# An antibody Fv against a Savagea L7Ae-family protein, swap by swap

The target is a ribosomal L7Ae/L30e/S12e/Gadd45 family protein from Savagea.

Target sequence (residues written without a prefix): MSYEKVAKANQTIIGIKQTLKTIRAGKAVEIVIAHDADANLLLPILEEANKRQLPVTYVESKKALGEAAGIQVAASIVTLIE

Starting Fv (heavy chain H: and light chain L:, each numbered sequentially): VH: QVQLVQSGAEVKKPGSSVKVSCKASGGSISNQLISWVRQAPGQGLEWMGWIIRKYGVDNYAQKFQGRVIITADESSNTAYMELNSLKSEDTAVYYCAKLSYELDYEKDGANIHGLDIWGQGTMVTVSS VL: DIVLTQTPLSLPVSLGDQASISCRSSQSLQDSNGDNQLHWYLQKPGQSPKLLIYKASNRASGVPDRFSGSGSGTDFTLKISRVEAEDLGVYFCSQTLDLLKLTFGAGTKLELK

Predicted structure:
């Protein structure tokens, strides 16, 4: 399950802006997106991930994604780094 | 400007499948977010799912998860929606529509303008 | 899921009347750029929906200026200053704030008295 992958990851980055920065720096390994991400921010993530052939995984719950990432708030996007 | 032309009406029996096509012209289907929306007779609009072929992503409404397959073929410039295990309540007009958006690299965002181009619709009738 | 509630569901008018249609969202539709991700469509009898207004207040290309949209957050309004015969049909609001779960209002039928 994609939530387990987030929970077991060594390092994660939370949020849209930090995700774009991490992708552009070449440090991202995978992008996990919950539904309800703002539309204007989702599409640039998809374009940048496509350019770098990064895996993108969708999950259904922002709450569960935040919990998997070890934070006390919902998360729209979690980026896995190596 | 992209234009979308859909396949013709179909009459189907319960339990069968239907595959509706949506051919693009004036631009590549791969570069577009193509959404599928249906409308039962006398009813409102119901979103089914979308695909962005160039990003290799698709997304489905939960109601249709497991019954709908949305694909796009770059060589024919055509998107497809396949709905399996048809029931009488699947009788509807099925539309493809493209989402209008522009990436904004200055703000790291996108400017979304809604579904600006719609196909003409495909009537699918499910009856015995 | 973002629920869009339109009122009224049926709006009988005479030609030349002003018409006003409401769309309320179960949550704010304002995105991180401050844009309201609500759009209006007209479906004339026997036709596909056609985009009228995007991002609450912007007229799509070719849409007459008698159509105007307003509102923000959770409350939105579409107004027609003088209804013409070609304006008859069903009006839908729709949101793109949640791109993973697009939703539509139930529609408002604009029809002659």

Every structure and outcome here is a computed prediction, and none rests on a binding measurement.

## 1. H:N31D, H:Y55G and H:G56N

With H:N31D in CDR-H1 and H:Y55G and H:G56N in CDR-H2, predicted binding was stronger. H:Y55 had rested against L46, E47 and N50 on a target helix, hydrogen-bonding to E47. In the variant, H:G55 and H:N56 both made backbone hydrogen bonds with N50, while H:W50 reached L46 and H:I52 reached L46 and N50.

Removing the ring may have let the loop settle closer, although no swap was tested alone. The gain came despite H:K54 losing its salt bridge to E47 and H:D31 bringing a like charge near that glutamate. This variant became the template, the best design so far and the base for the next swap.

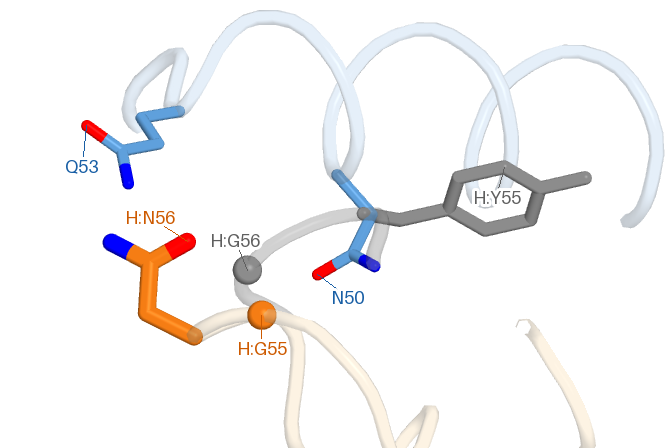
H:Y55G and H:G56N near N50 and Q53, with the old binder overlaid on the new pose, old side chains in gray, new ones in orange and target residues in blue. Dashes in these pictures mark polar contacts in a single prediction; the discussion ignores those that don't recur across predictions.

## 2. H:I52L

The modelled interaction got stronger with H:I52L in CDR-H2. Leucine kept the isoleucine's contacts with L46 and N50 and added E47, while neighboring H:R53 formed a salt bridge to E47. Leucine branches farther from the backbone, which probably suited the shape of this helix face. The swap was carried forward.

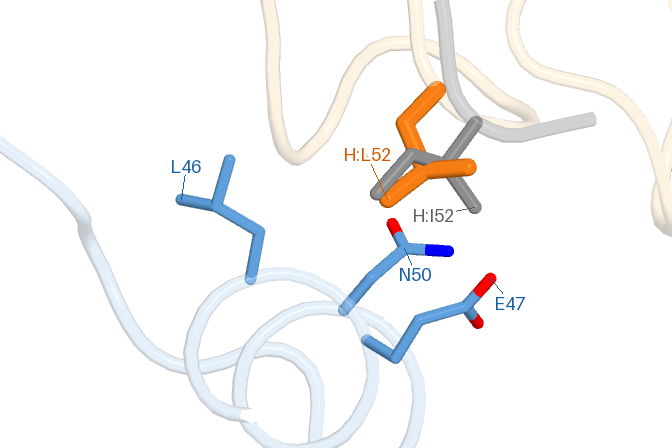
H:I52L beside L46, E47 and N50.

## 3. H:G109T

H:G109T in CDR-H3 gave a predicted gain and joined the template. Glycine had only grazed N40 and P44, and threonine brushed those and L41 just as lightly. Such faint contacts do not explain the result, though threonine may have steadied the loop by restricting its backbone.

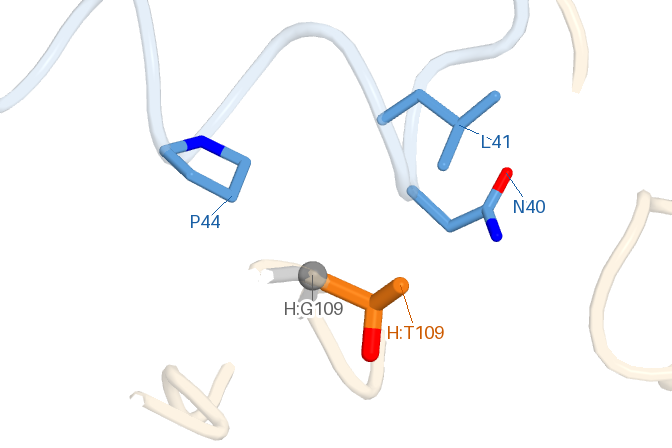
H:G109T near N40, L41 and P44.

## 4. H:L99Y, H:Y101F and H:A110T

Combining H:L99Y, H:Y101F and H:A110T in CDR-H3 produced a large predicted loss, so the template stayed. H:Y99 gave up the leucine's faint touch on L43. H:F101 still met L43 but, lacking a hydroxyl, lost the hydrogen bond to E47. H:T110 kept the backbone pairing with N40 and added a hydrogen bond to that residue's backbone and contact with P44.

Elsewhere, H:L52 left E47 and H:D58 lost its backbone hydrogen bond to Y58. Loosening around E47 may have mattered, but the swaps cannot be separated.

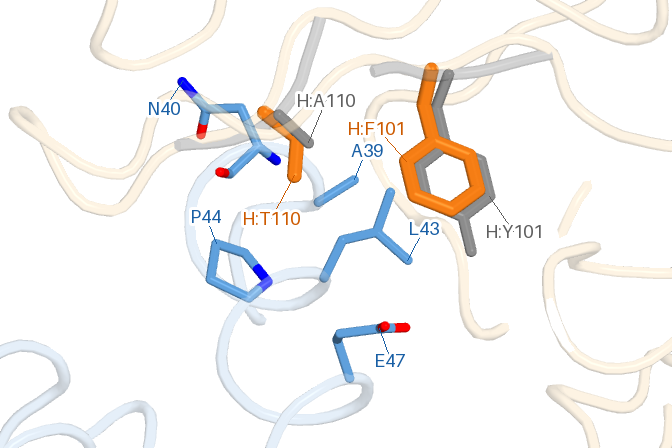
H:A110T and H:Y101F with A39, N40, L43, P44 and E47.

## 5. L:S32W

The variant carrying L:S32W in CDR-L1 was predicted to bind far more weakly and was dropped. Serine had hydrogen-bonded to N40, whereas tryptophan lay against L41. L:D31 picked up a hydrogen bond to N40, but H:D58 lost its bond to Y58. The bulky ring may have disturbed how the whole Fv sat.

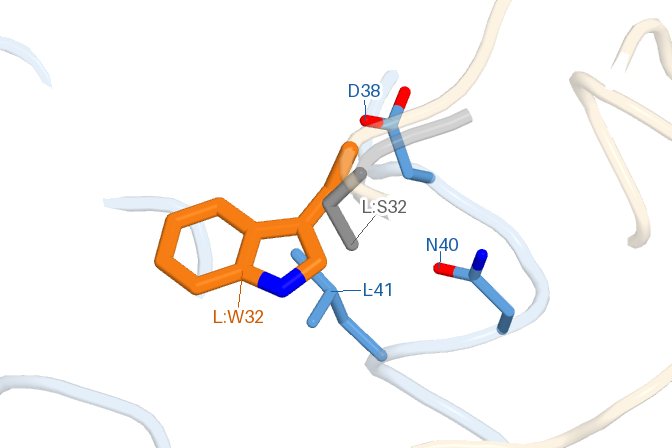
L:S32W near D38, N40 and L41.

## 6. H:L52I, H:N59Q and H:I112R

Predicted binding was weaker with H:L52I, H:N59Q and H:I112R, and none was kept. Back as isoleucine, H:52 held only N50, while H:Q59 traded firm contact with Y58 for glancing ones with H35 and Y58. In CDR-H3, H:R112 still covered A39 and L43 and added a hydrogen bond to N40.

L:D31 and L:S32 gained hydrogen bonds too, but the backbone links from H:D58 to Y58 and L:L97 to A39 disappeared. Given variant 2, the reversal at H:52 probably contributed. Placing a charge against nonpolar A39 and L43 may also have been costly.

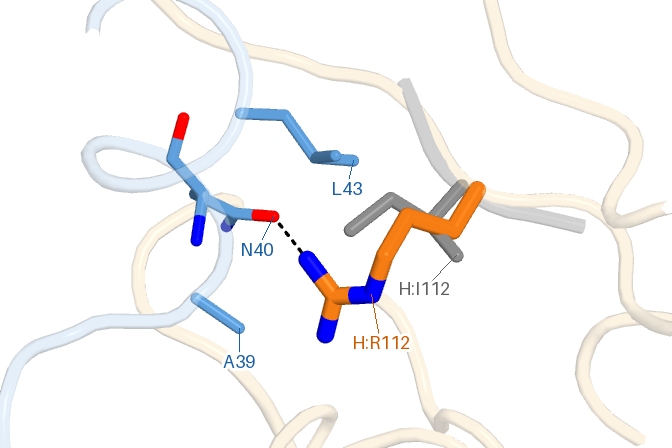
H:I112R beside A39, N40 and L43.

## 7. L:D98R

L:D98R in CDR-L3 left predicted binding about the same and was not adopted. Aspartate had skimmed H35; arginine lay along D36, hydrogen-bonded to its backbone and formed a salt bridge with D38. Meanwhile H:R53 slipped off N50. Pairing charges on a target loop may have repaid little more than the cost of shedding their water.

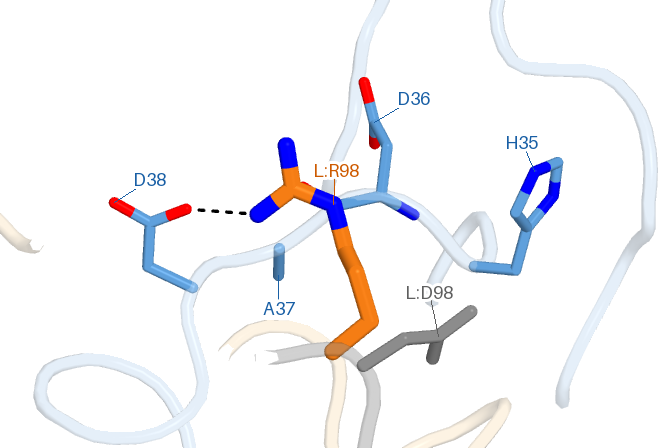
L:D98R alongside H35, D36, A37 and D38.

## 8. H:V57T

The modelled interaction was essentially unchanged by H:V57T in CDR-H2, so valine stayed. The similarly shaped threonine kept L46 and N50, reached V56 and made a backbone hydrogen bond with Y58. H:G55 gained a backbone bond to N50, but H:D58 lost its own to Y58, suggesting that the loop largely exchanged one anchor for another.

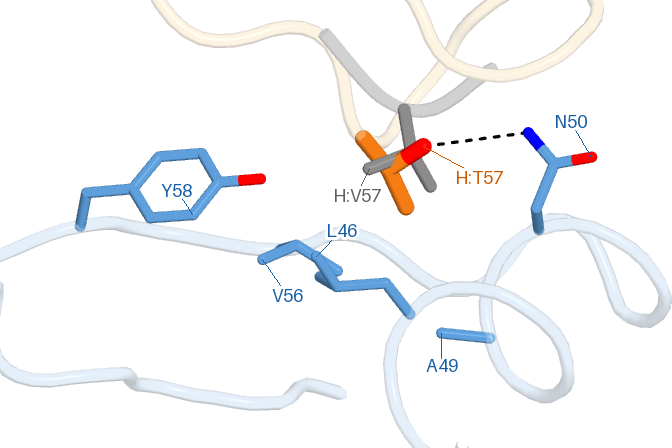
H:V57T among L46, A49, N50, V56 and Y58.

## 9. L:L100Y

L:L100Y in CDR-L3 was predicted to diminish binding and was discarded. Tyrosine retained the leucine's contacts with H35, L42 and Y58 and extended to I33, while L:D31 reached D38. The added contacts do not account for the loss. Possibly this largely hydrophobic site suited a compact aliphatic group better than a rigid ring with a polar tip.

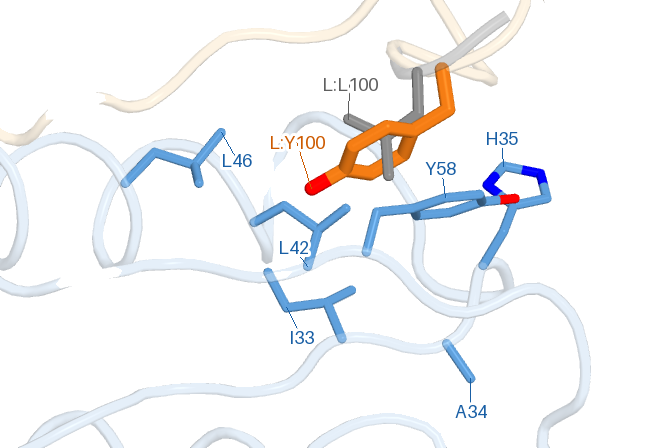
L:L100Y with I33, A34, H35, L42, L46 and Y58.

## 10. H:Y101H, L:S32T and L:L100Q

Together, H:Y101H, L:S32T and L:L100Q brought a predicted loss, leaving the template in place. H:H101 kept L43 and the hydrogen bond to E47 but no longer lay against that glutamate, and H:R53 lost its salt bridge there. L:T32 preserved the bond to N40 and added contact with L41. Polar L:Q100 held H35 and Y58 but let go of L42. Reduced contact with either E47 or L42 could have been responsible.

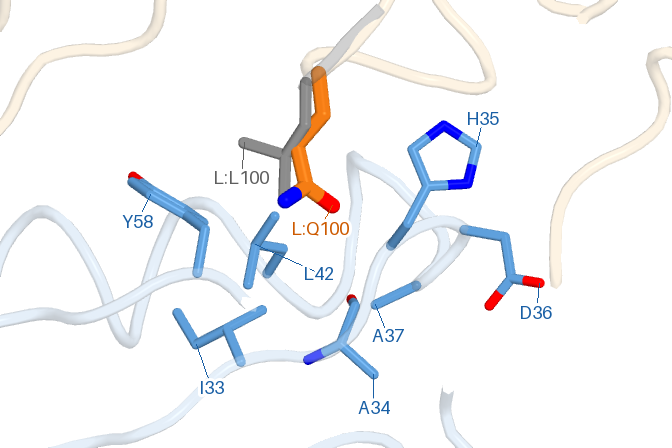
L:L100Q near I33, A34, H35, D36, A37, L42 and Y58.

## 11. H:R53K

With H:R53K in CDR-H2, predicted binding held about level, and arginine was retained. Lysine preserved the salt bridge to E47 and leaned on that residue instead of N50. Either positive side chain seemed able to serve here.

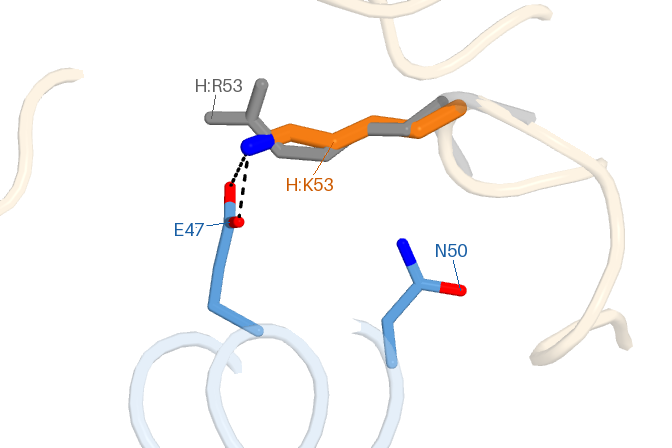
H:R53K beside E47 and N50.

## 12. H:D108R

The modelled interaction got much weaker with H:D108R in CDR-H3, and the swap was rejected. Aspartate had touched L20 and formed a salt bridge with R24. Arginine kept L20 and reached K17, but put a positive charge close to R24. Turning attraction into repulsion on this basic patch was the likely cause.

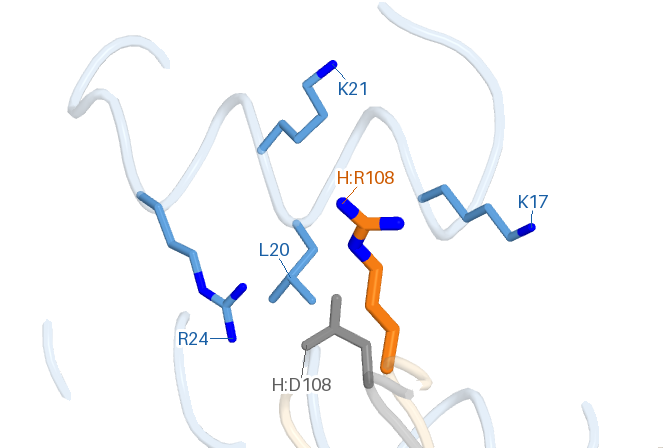
H:D108R facing K17, L20, K21 and R24.

## 13. H:L99W, H:I112W and L:N33H

Predicted binding was far weaker with H:L99W, H:I112W and L:N33H, so the template stood. Previously, H:I112 had sat against A39 and L43, while H:L99 and L:N33 had only brushed L43 and N40, respectively. The variant could not be placed reliably on the target, leaving its contacts unknown. The tryptophans may have crowded CDR-H3, but that is conjecture.

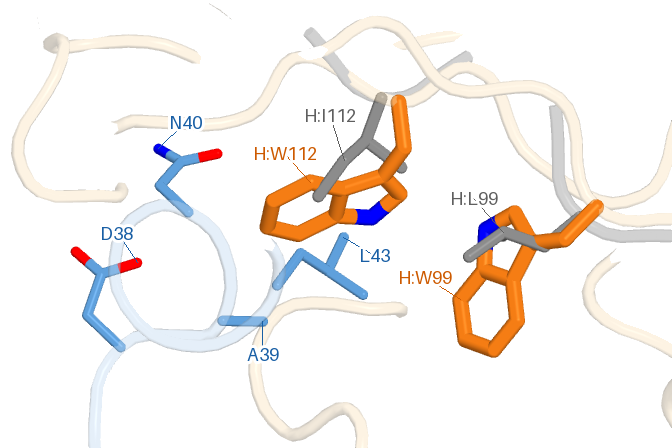
H:I112W and H:L99W with D38, A39, N40 and L43.

## 14. L:L99I

L:L99I in CDR-L3 made no appreciable difference to predicted binding and was not kept. Isoleucine covered A39 and L43 as leucine had, although H:R53 lost contact with N50. This nonpolar patch apparently accepted either branching pattern.

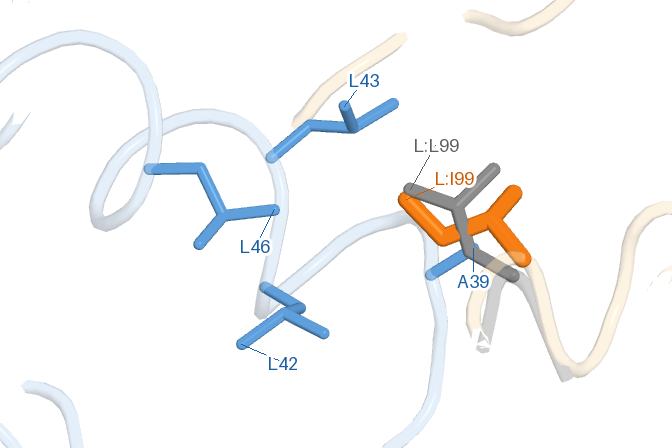
L:L99I near A39, L42, L43 and L46.

## 15. L:T96S

Predicted binding stayed much the same after L:T96S in CDR-L3, and the template kept threonine. Both residues only skirted A39, so the missing methyl group probably had little to do at the interface.

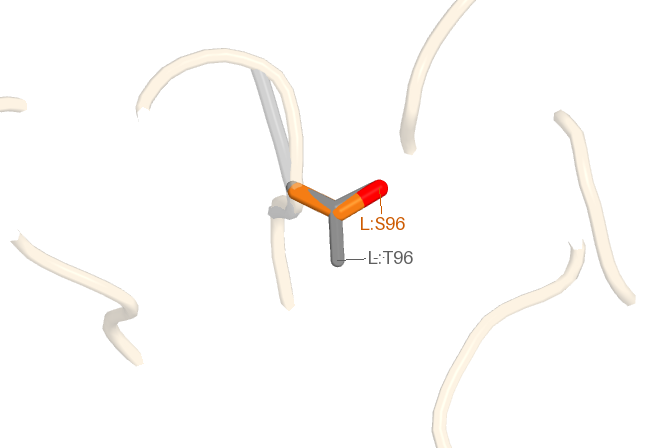
L:T96S, with no target residue close enough to draw.

## The resulting design

The best design was variant 3, carrying H:N31D, H:I52L, H:Y55G, H:G56N and H:G109T. It was predicted to bind far more tightly than the starting Fv, with moderate confidence in the modelled interface.

Final sequence: VH: QVQLVQSGAEVKKPGSSVKVSCKASGGSISDQLISWVRQAPGQGLEWMGWILRKGNVDNYAQKFQGRVIITADESSNTAYMELNSLKSEDTAVYYCAKLSYELDYEKDTANIHGLDIWGQGTMVTVSS VL: DIVLTQTPLSLPVSLGDQASISCRSSQSLQDSNGDNQLHWYLQKPGQSPKLLIYKASNRASGVPDRFSGSGSGTDFTLKISRVEAEDLGVYFCSQTLDLLKLTFGAGTKLELK

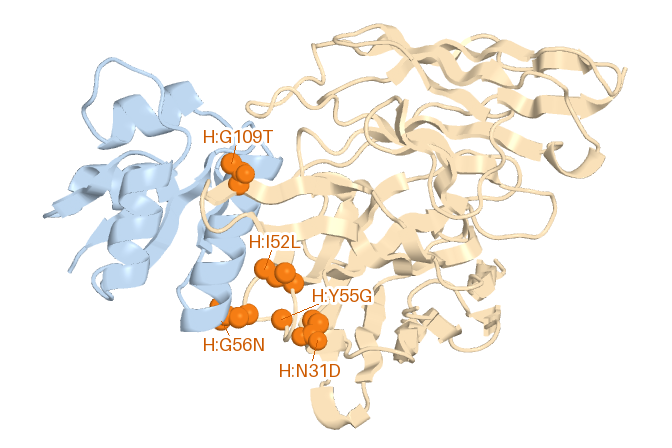
The whole final complex, with the target in pale blue, the binder in pale orange and side chains that differ from the start as orange spheres.

## What this target wants from a binder

The predictions favor close coverage of the helix running from A39 to N50. Medium aliphatic side chains suit its nonpolar surface: leucine at H:52 against L46, isoleucine at H:112 and leucine or isoleucine at L:99 against A39 and L43, and leucine at L:100 between H35, L42 and Y58. Threonine is preferred to glycine at H:109, and H:57 accepts valine or threonine.

Around that surface, the models favor matched polar partners: an acid at H:108 for R24, arginine or lysine at H:53 for E47, and a small hydrogen-bonding residue at L:32 for N40. The best design also uses H:Y101 against L43 and E47, and backbone bonds from H:A110 to N40, L:L97 to A39 and H:D58 to Y58, though their separate contributions were not isolated.

The predictions argue against positive charge facing R24, tryptophan at L:32 and tyrosine at L:100. Less certainly, because those swaps came in groups, they discourage large side chains at H:99 and H:112. Extra contacts, even a new salt bridge, did not by themselves ensure stronger predicted binding.